The target is a DUF1844 domain-containing protein from Thermodesulfobacteriota.

Target sequence: MTEERGFTVRDRRKVRPDGEGVREEPGAAGSSEPPRPTSLPPVDFTGFVVGLAQMALVHLGEVPDPSTGGVQRDLEQARHTIDILDLLREKTRGNLTADEDRLLETVTADLKWKFVRANRGA

Starting antibody Fv, numbered sequentially along each chain: VH: EVQLVQSGAEVKKPGESLKISCKGSGYTFTNYAIGWVRQMPGKGLEWMGIIYPGTSVTRYSPSFQGQVTISADKSISTAYLQWSSLKASDTAMYYCARDYGFTLYYAFWGQGTLVTVSS VL: DIVMTQSPDSLAVSLGERATINCKSSQSLGDEDDPLNNLAWYQQKPGQPPKLLIYWAYLRFSGVPDRFSGSGSGTDFTLTISSLQAEDVAVYYCQQLRSEPYTFGQGTKVEIK

The predicted pose of the binder on its target:
């Protein structure tokens, strides 16, 4: 998905996105609408972090690149991705669930350890 | 939506050739690997191999090396599994599967293609 | 090749009770001191393709009920269904994604007692 439509703003009845909004959707019977669901899964924080972590792993040469099948190192890109994760941790401090915080912390630590190993020749 | 749609069921005799297909839609086909998985009747899942359609890099499980050919035509977003000479033991359900982004686990599966090989 | 061995081969559990499925790999699925283990769990119901439940040994895939949990590291992994429901009757497979060939366990059939 390289289209720029992912952030289209939609009016949703000034809805309460959480709580017991019993009126939100009394049934997926909205079946009268023929359009198919979007081709992308819903964005969630865990999936976003996992995606970034795997990108770093590809650049560290730890897993094959899914677009090429090759195993190559690009330590500059690996570092850049790890820096993105560090920035993300800083900007989300105090706003994560316990599980999200654990994931981000452990992934970032794992990637940094692997970066040091790769950079020193293992 | 990401979809993998496989070709229909096949009934064949030993010695015949066969090529079954897996068409991907809802994503950039060349950015993701496609794996093939066999399931013999009443048995478990067996990883057969993988193709990276962007480069045509193909790798096989040793159990299937030389037994099948995995290929892709990226111009029509389709992966293939092919036999030059079917055996009765090739009777199975065959699935294609795509990973979920960069995580190398199979979140998207085709519906399966049943291949029956009998005299 | 990394051999994946599941136990038990079949399991009968009363509704609402805990089901526990074990998966053992012949080689470690993670690096030393690495919390990321390349192990996935799948559910397959009759006549359907497999469905991803768990990846990286413990992360629940989107839409999977929280009664499913994964644990373990190295060579020993567990899938737990904390309170078995009728719709959980299926065959469950582990898969290692550490190195090719990406092998599956032989499967564990879960039934209601």
């Amino acid at each position: 998905m390289t289209e720029e439509r992912g952030f289209t703003v939609r009016d949703r009845r000034k809805v309460r996105p959480d709580g017991e909004g019993v009126r939100e959707e009394p049934g997926a019977a909205g079946s009268s609408e023929p359009p198919r669901p979007t081709s992308l899964p819903p964005v969630d924080f865990t999936g976003f972090v996992v995606g970034l972590a795997q990108m770093a792993l590809v650049h560290l040469g730890e897993v094959p690149d899914p677009s090429t099948g090759g195993v190559q190192r690009d330590l500059e890109q690996a570092r850049h991705t790890i820096d993105i994760l560090d920035l993300l941790r800083e900007k989300t401090r105090g706003n994560l669930t316990a599980d999200e915080d654990r994931l981000l912390e452990t992934v970032t630590a794992d990637l940094k350890w692997k970066f040091v190993r790769a950079n020193r020749g293992a | 939506e990401v979809q993998l749609v496989q070709s229909g069921a096949e009934v064949k005799k030993p010695g015949e050739s066969l090529k079954i297909s897996c068409k991907g839609s809802g994503y950039t086909f060349t950015n993701y690997a496609i794996g093939w998985v066999r399931q013999m009747p009443g048995k478990g899942l067996e990883w057969m191999g993988i193709i990276y359609p962007g480069t045509s890099v193909t790798r096989y499980s040793p159990s299937f090396q030389g037994q099948v050919t995995i290929s892709a035509d990226k111009s029509i977003s389709t992966a293939y599994l092919q036999w030059s000479s079917l055996k009765a033991s090739d009777t199975a359900m065959y699935y294609c599967a795509r990973d979920y982004g960069f995580t190398l686990y199979y979140a998207f599966w085709g519906q399966g293609t049943l291949v029956t090989v009998s005299s | 090749d990394i051999v994946m061995t599941q136990s038990p081969d079949s399991l009968a559990v009363s509704l609402g009770e805990r089901a526990t499925i074990n998966c053992k790999s012949s080689q470690s699925l993670g690096d030393e001191d690495d919390p990321l283990n390349n192990l996935a769990w799948y559910q397959q119901k009759p006549g359907q393709p497999p469905k991803l439940l768990i990846y990286w040994a413990y992360l629940r895939f989107s839409g999977v009920p929280d009664r499913f949990s994964g644990s373990g590291s190295g060579t020993d992994f567990t899938l737990t269904i904390s309170s078995l429901q009728a719709e959980d009757v299926a065959v469950y497979y582990c898969q290692q994604l550490r190195s090719e060939p990406y092998t599956f366990g032989q499967g564990t059939k879960v039934e209601i007692k």

All structures and outcomes here are computed predictions, and none has been confirmed by experiment.

The first design substitutes F to Y at position 102 of VH, and predicted affinity is about the same. In CDR-H3, F102 lies against target Q54, M55 and P66. Tyrosine keeps these contacts and reaches target V58 as the pose shifts. The site appears to have room for the hydroxyl without gaining much from it, and the parent sequence is unchanged.

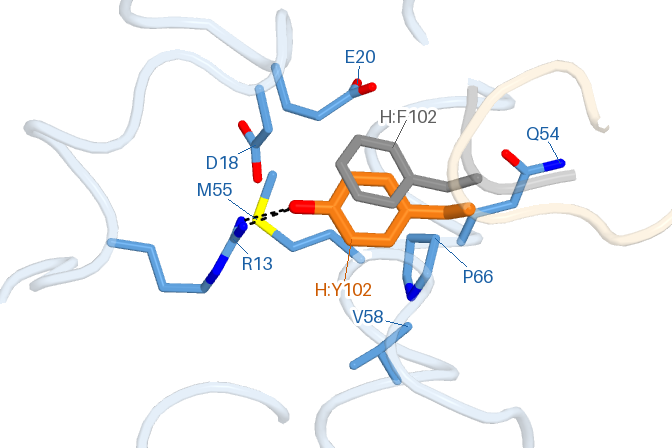
VH F102Y near target Q54, M55, V58 and P66, with the old binder laid onto the new pose; the old side chain is gray, the new one orange and the target's residues blue. Only one of the repeated predictions is pictured each time, with dashes for its possible hydrogen bonds; the text counts only contacts that most of the models share.

The next design combines N to L at position 31 of VH with L to V at position 59 of VL. It is predicted to bind worse and is set aside. Either residue at VH 31 only grazes target P66 and S67. VL L59, in CDR-L2, rests on target T46 and L103, which the shorter valine hardly reaches, and VL P35 also loses its contact with target D110. Lost hydrophobic packing at VL 59 is the likelier cause, although the substitutions are not tested separately.

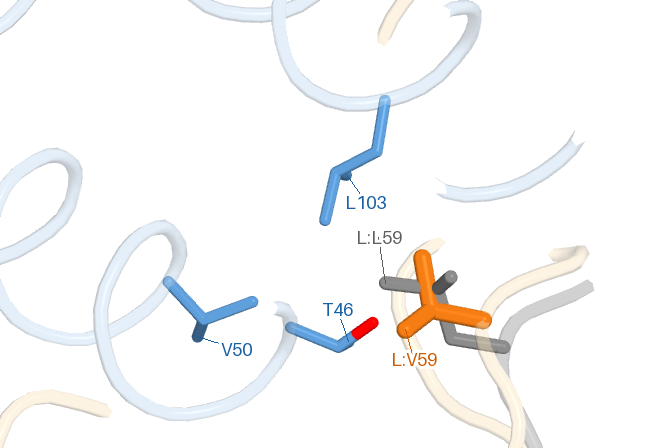
VL L59V with target T46, V50 and L103.

With Y to T at position 52 and T to H at position 103 of VH, plus Y to T at position 58 of VL, predicted binding is weaker. The ring of VH Y52, in CDR-H2, covers target loop residues P66, T68 and G69, while VH T103 meets target Q54. Neither replacement holds a steady contact, and the antibody adopts a different pose. VL T58 forms a hydrogen bond to target R102, where the tyrosine only brushed L103, but this apparently cannot offset the losses. The parent sequence stays.

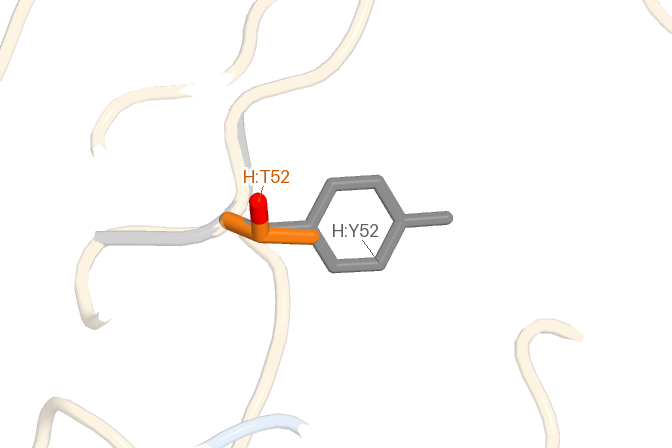
VH Y52T, with the old binder laid onto the new pose and no target residue close enough to be drawn.

Substituting V to N at position 57 of VH leaves the ranking essentially level. This CDR-H2 valine scarcely meets target T68, whereas asparagine hydrogen bonds to its backbone. The pose shifts, bringing VH F102 against target V58 but taking VH T103 off target Q54, among other exchanges. An exposed hydrogen bond replaces bonds to water and often yields little, which may be the case here. The substitution is not kept.

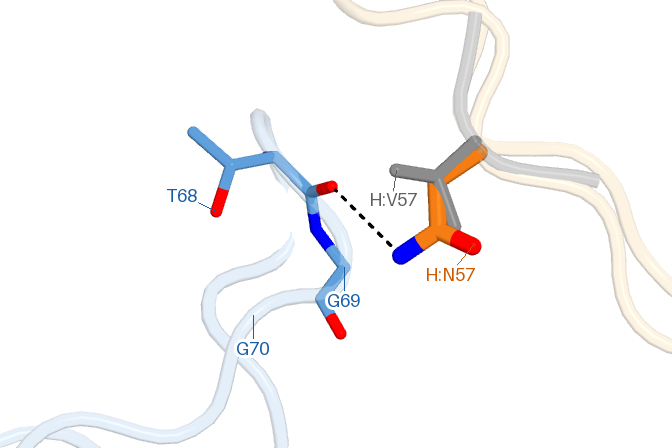
VH V57N beside target T68, G69 and G70.

Another design makes Y to V at position 32 and A to M at position 33 of VH, together with Y to Q at position 55 of VL. It ranks far worse and is discarded. In the parent sequence, both CDR-H1 residues lie at the edge of target P66, and the framework residue VL Y55 sits against target V50. The new complex cannot be placed reliably, so its contacts offer no explanation. Removing aromatic rings or crowding the small alanine site could each contribute.

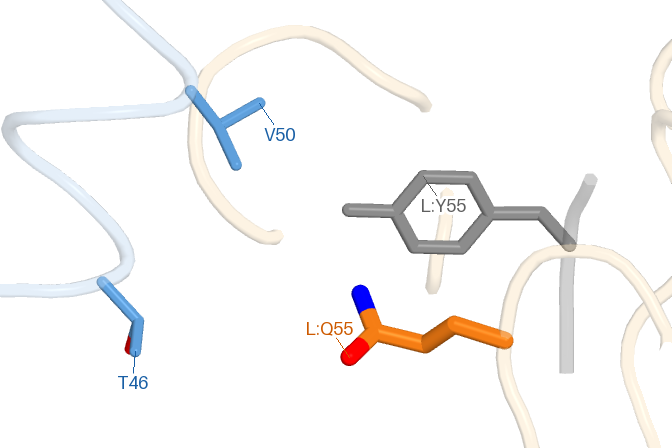
VL Y55Q with target T46 and V50.

For P to L at position 35 of VL, predicted affinity is higher. Proline at this CDR-L1 position contacts target D110. Leucine extends along the same helix to T106 and A109, and its backbone hydrogen bonds to D110. Proline lacks a backbone NH, so the substitution plausibly supplies both a donor for the aspartate and a better hydrophobic fit. Nearby, VL D31 and D33 gain packing against target R117 and W113, respectively. This design becomes the parent sequence.

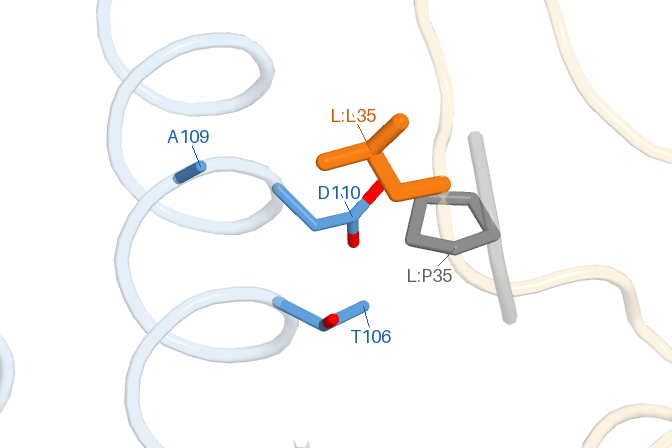
VL P35L against target T106, A109 and D110.

Pairing G to K at position 54 of VH with R to K at position 60 of VL leaves predicted binding much as it was. VH K54 settles against target S67, which glycine hardly contacted, and neither residue at VL 60 engages the target steadily. In the shifted pose, VH Y52 also reaches target S67, but VL L35 leaves target A109. These small changes may cancel, and neither substitution is carried forward.

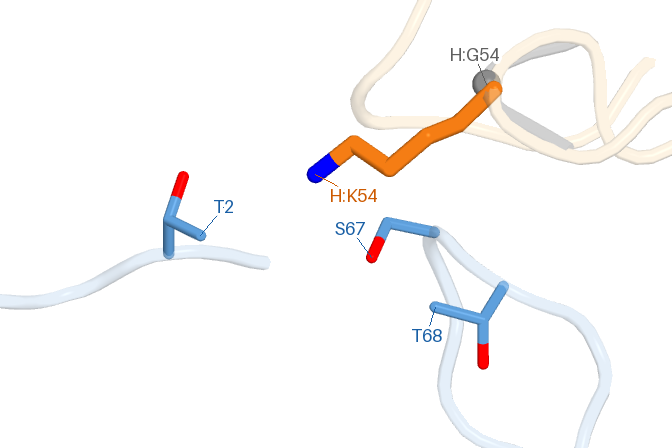
VH G54K near target S67 and T68, with the old binder laid onto the new pose.

The following design joins F to Y at position 102 and L to M at position 104 of VH with Y to F at position 58 of VL. The modelled interface improves. VH Y102 adds target M55 and V58 to the phenylalanine's contacts with Q54 and P66, and its backbone hydrogen bonds to Q54. VH M104, like leucine, only skims target P64, while VL F58 gives up packing against target R102 for a light touch on L103. Broader contact at VH 102 may help, but that substitution alone was neutral in the starting sequence, so credit belongs to the combination. All three enter the parent sequence.

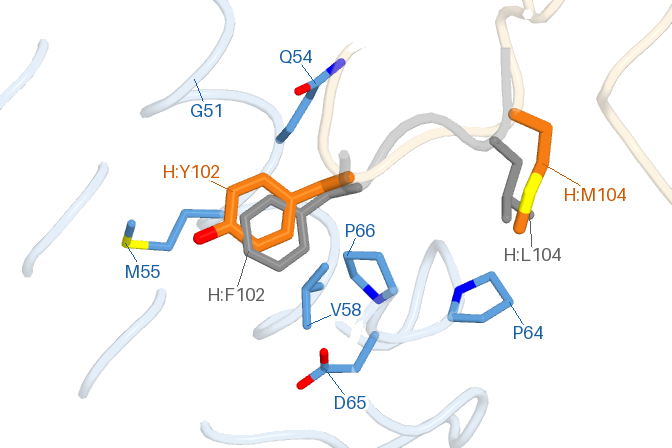
VH F102Y and L104M near target Q54, M55, V58, P64 and P66.

When T to S at position 30 of VH accompanies L to V at position 36 of VL, the design is predicted to bind worse. VH 30 makes only glancing contact with the target loop around S67 in either form. VL L36, however, lies against target V107 and D110 and hydrogen bonds to D110 through its backbone. Valine retains only a faint contact with D110, and the bond from VL D34 to target W113 disappears as the pose shifts. VL W56 gains target A53 and V107, apparently too little to compensate. The parent sequence is retained.

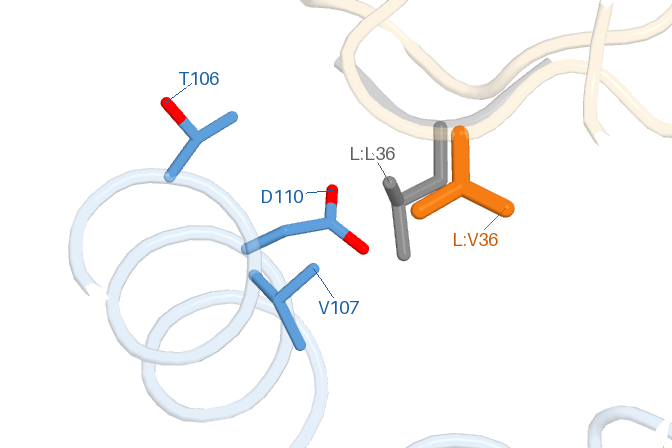
VL L36V beside target T106, V107 and D110.

Made alone, L to V at position 36 of VL also ranks worse and is dropped. Valine rests against target D110 but loses both V107 and the backbone hydrogen bond. Again the pose shifts, separating VL D34 from target W113 and VH Y52 from target P64. This substitution is thus enough to lower predicted affinity without the change at VH 30. A shorter, beta-branched side chain probably fails to seat CDR-L1 against the helix as leucine does.

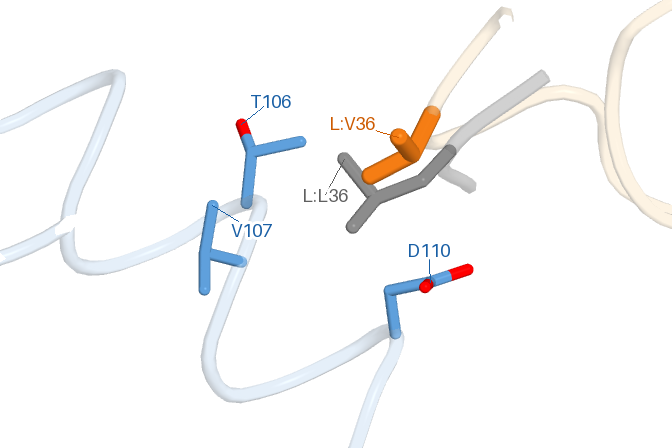
The single substitution VL L36V with target T106, V107 and D110.

With D to L at position 33 and L to Y at position 36, both in VL, predicted binding is far weaker. VL L33 lies against target D110, whereas the aspartate met W113. VL Y36 keeps target V107 and D110 and reaches L57, but a side-chain hydrogen bond to D110 replaces the backbone one. The pose shifts and the charge pairs rearrange: VL D31 exchanges its salt bridge to target R117 for one to K114 and approaches the like-charged D110, while VL E32 takes up R117. The added bulk may displace the loop, though neither substitution can be blamed alone. Both are rejected.

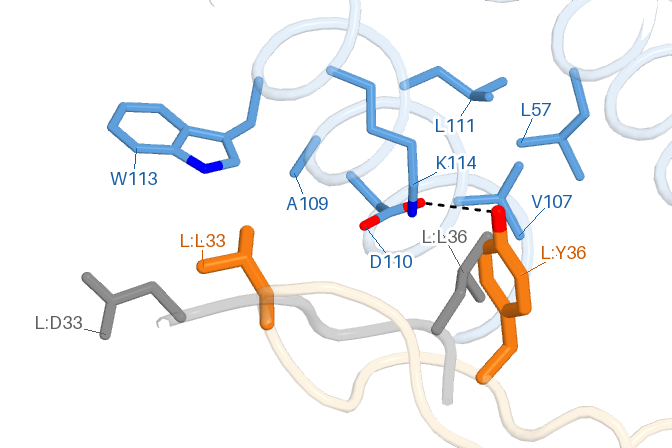
VL L36Y and D33L near target L57, V107, D110, W113 and K114.

A further design restores two starting residues, M to L at position 104 of VH and L to P at position 35 of VL, and adds E to L at position 100 of VL. The modelled interface deteriorates sharply, so the parent sequence stands. VL P35 keeps target T106 but loses A109, D110 and the backbone hydrogen bond, and VL D33 and D34 let go of target W113. VH 104 loses only a marginal contact with target P64, and VL 100 has no steady contact either way. The proline is the likeliest cause, given the earlier gain from leucine alone, though the others may contribute.

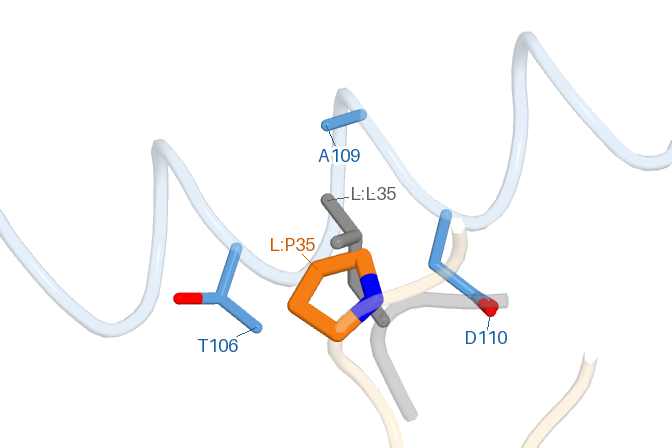
VL L35P with target T106, A109 and D110.

Substituting T to G at position 103 of VH and D to G at position 33 of VL gives a design that is predicted to bind better. VH 103 gives up its packing and hydrogen bond with target Q54, and VL 33 now scarcely reaches target W113. The pose shifts, VH M104 gains target L57, and VL D34 loses its bond to target W113. These mostly lost contacts do not explain the result. Glycine allows backbone angles that other residues disfavor and may let either loop settle more comfortably. Both substitutions join the parent sequence.

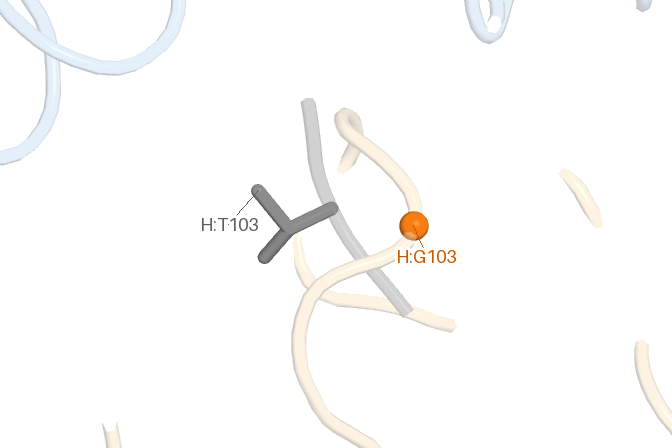
VH T103G, with the old binder laid onto the new pose and no target residue near enough to be drawn.

Changing Y to I at position 102 of VH has no clear effect on predicted affinity. Isoleucine keeps target Q54 and finds V50, but leaves M55, V58 and P66. As the pose shifts, VH M104 loses target Q54, L57 and V63, while VL W56 gains target V107. The contacts do not show why these losses cost so little, but an aromatic ring appears to be optional here. The parent sequence keeps tyrosine.

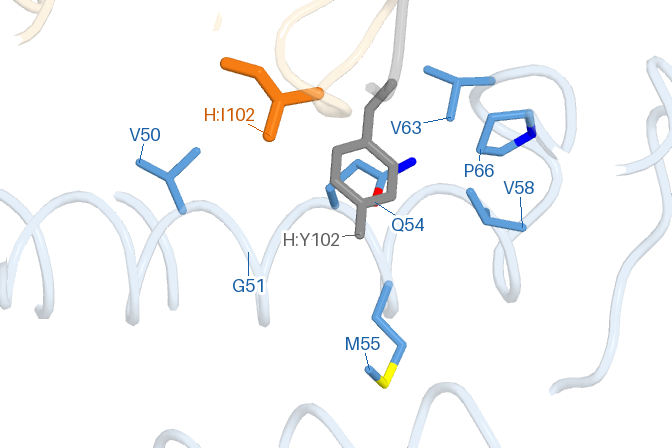
VH Y102I among target V50, Q54, M55, V58 and P66.

For N to K at position 31 and T to Q at position 55 of VH, with E to N at position 32 of VL, predicted affinity is lower. VH 31 remains at the fringe of target P66 and S67, and VL 32 keeps its backbone hydrogen bond to target W113. VH Q55 still touches target T68 but lacks threonine's hydrogen bond to that backbone, and VH Y105 loses its bond to target Q54 in the shifted pose. Glutamine may be too long to replace the threonine hydroxyl, though its effect is not isolated. The design is not adopted.

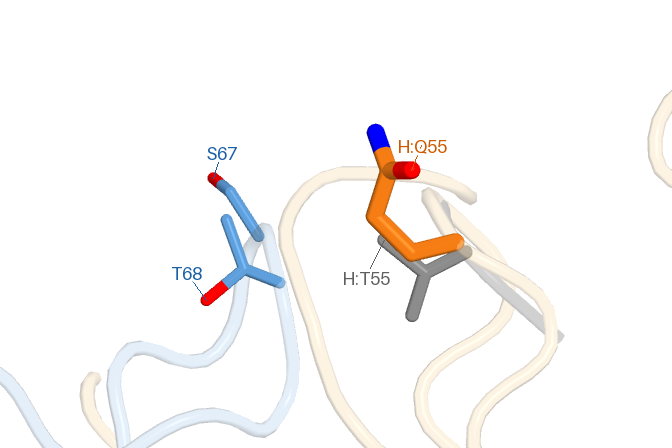
VH T55Q beside target S67 and T68.

The best design overall carries F102Y, T103G and L104M in VH and D33G, P35L and Y58F in VL. It ranks far better than the starting sequence, and its interface is predicted with confidence.

Final sequence: VH: EVQLVQSGAEVKKPGESLKISCKGSGYTFTNYAIGWVRQMPGKGLEWMGIIYPGTSVTRYSPSFQGQVTISADKSISTAYLQWSSLKASDTAMYYCARDYGYGMYYAFWGQGTLVTVSS VL: DIVMTQSPDSLAVSLGERATINCKSSQSLGDEGDLLNNLAWYQQKPGQPPKLLIYWAFLRFSGVPDRFSGSGSGTDFTLTISSLQAEDVAVYYCQQLRSEPYTFGQGTKVEIK

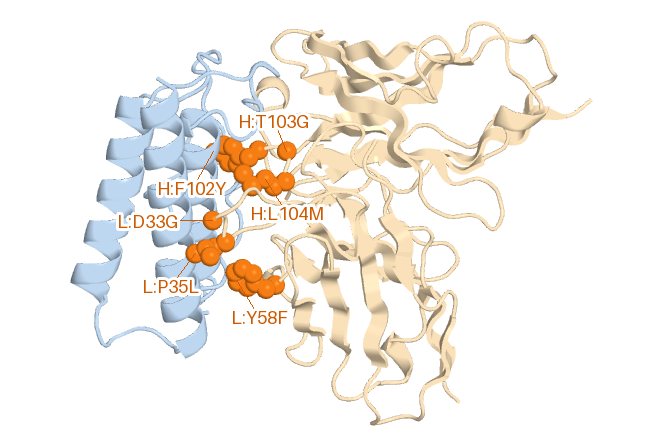
The whole final complex, with the target pale blue, the binder pale orange and the side chains that differ from the start as orange spheres.

Against this target, the predictions favor a CDR-L1 seated along the helix from T106 to R117. The clearest evidence is for leucine at VL 35 and 36, each combining hydrophobic packing with a backbone hydrogen bond to target D110. Acidic VL D31 and D34 complement the basic patch of target K114 and R117. Proline at VL 35 and valine at VL 36 are best avoided, and enlarging VL 33 and 36 together is strongly disfavored.

Target T46, V50, Q54 and L103 are covered by the large side chains of VL Y55, W56 and L59. Around target Q54, the predictions accept a ring or isoleucine at VH 102, and the best design places VH M104 against target L57 and V63, with a hydrogen bond from VH Y105 to target Q54. Glycines at VH 103 and VL 33 are favored as a pair. The target loop from P64 to G69 is held by the ring of VH Y52 and by backbone-directed hydrogen bonds from VH T55 and R59. Designs that replace VH Y52, VH T55, VL Y55 or VL L59 all rank worse, though always alongside other substitutions, so the predictions favor keeping these residues and show little return from extra polar contacts at the edge of CDR-H2.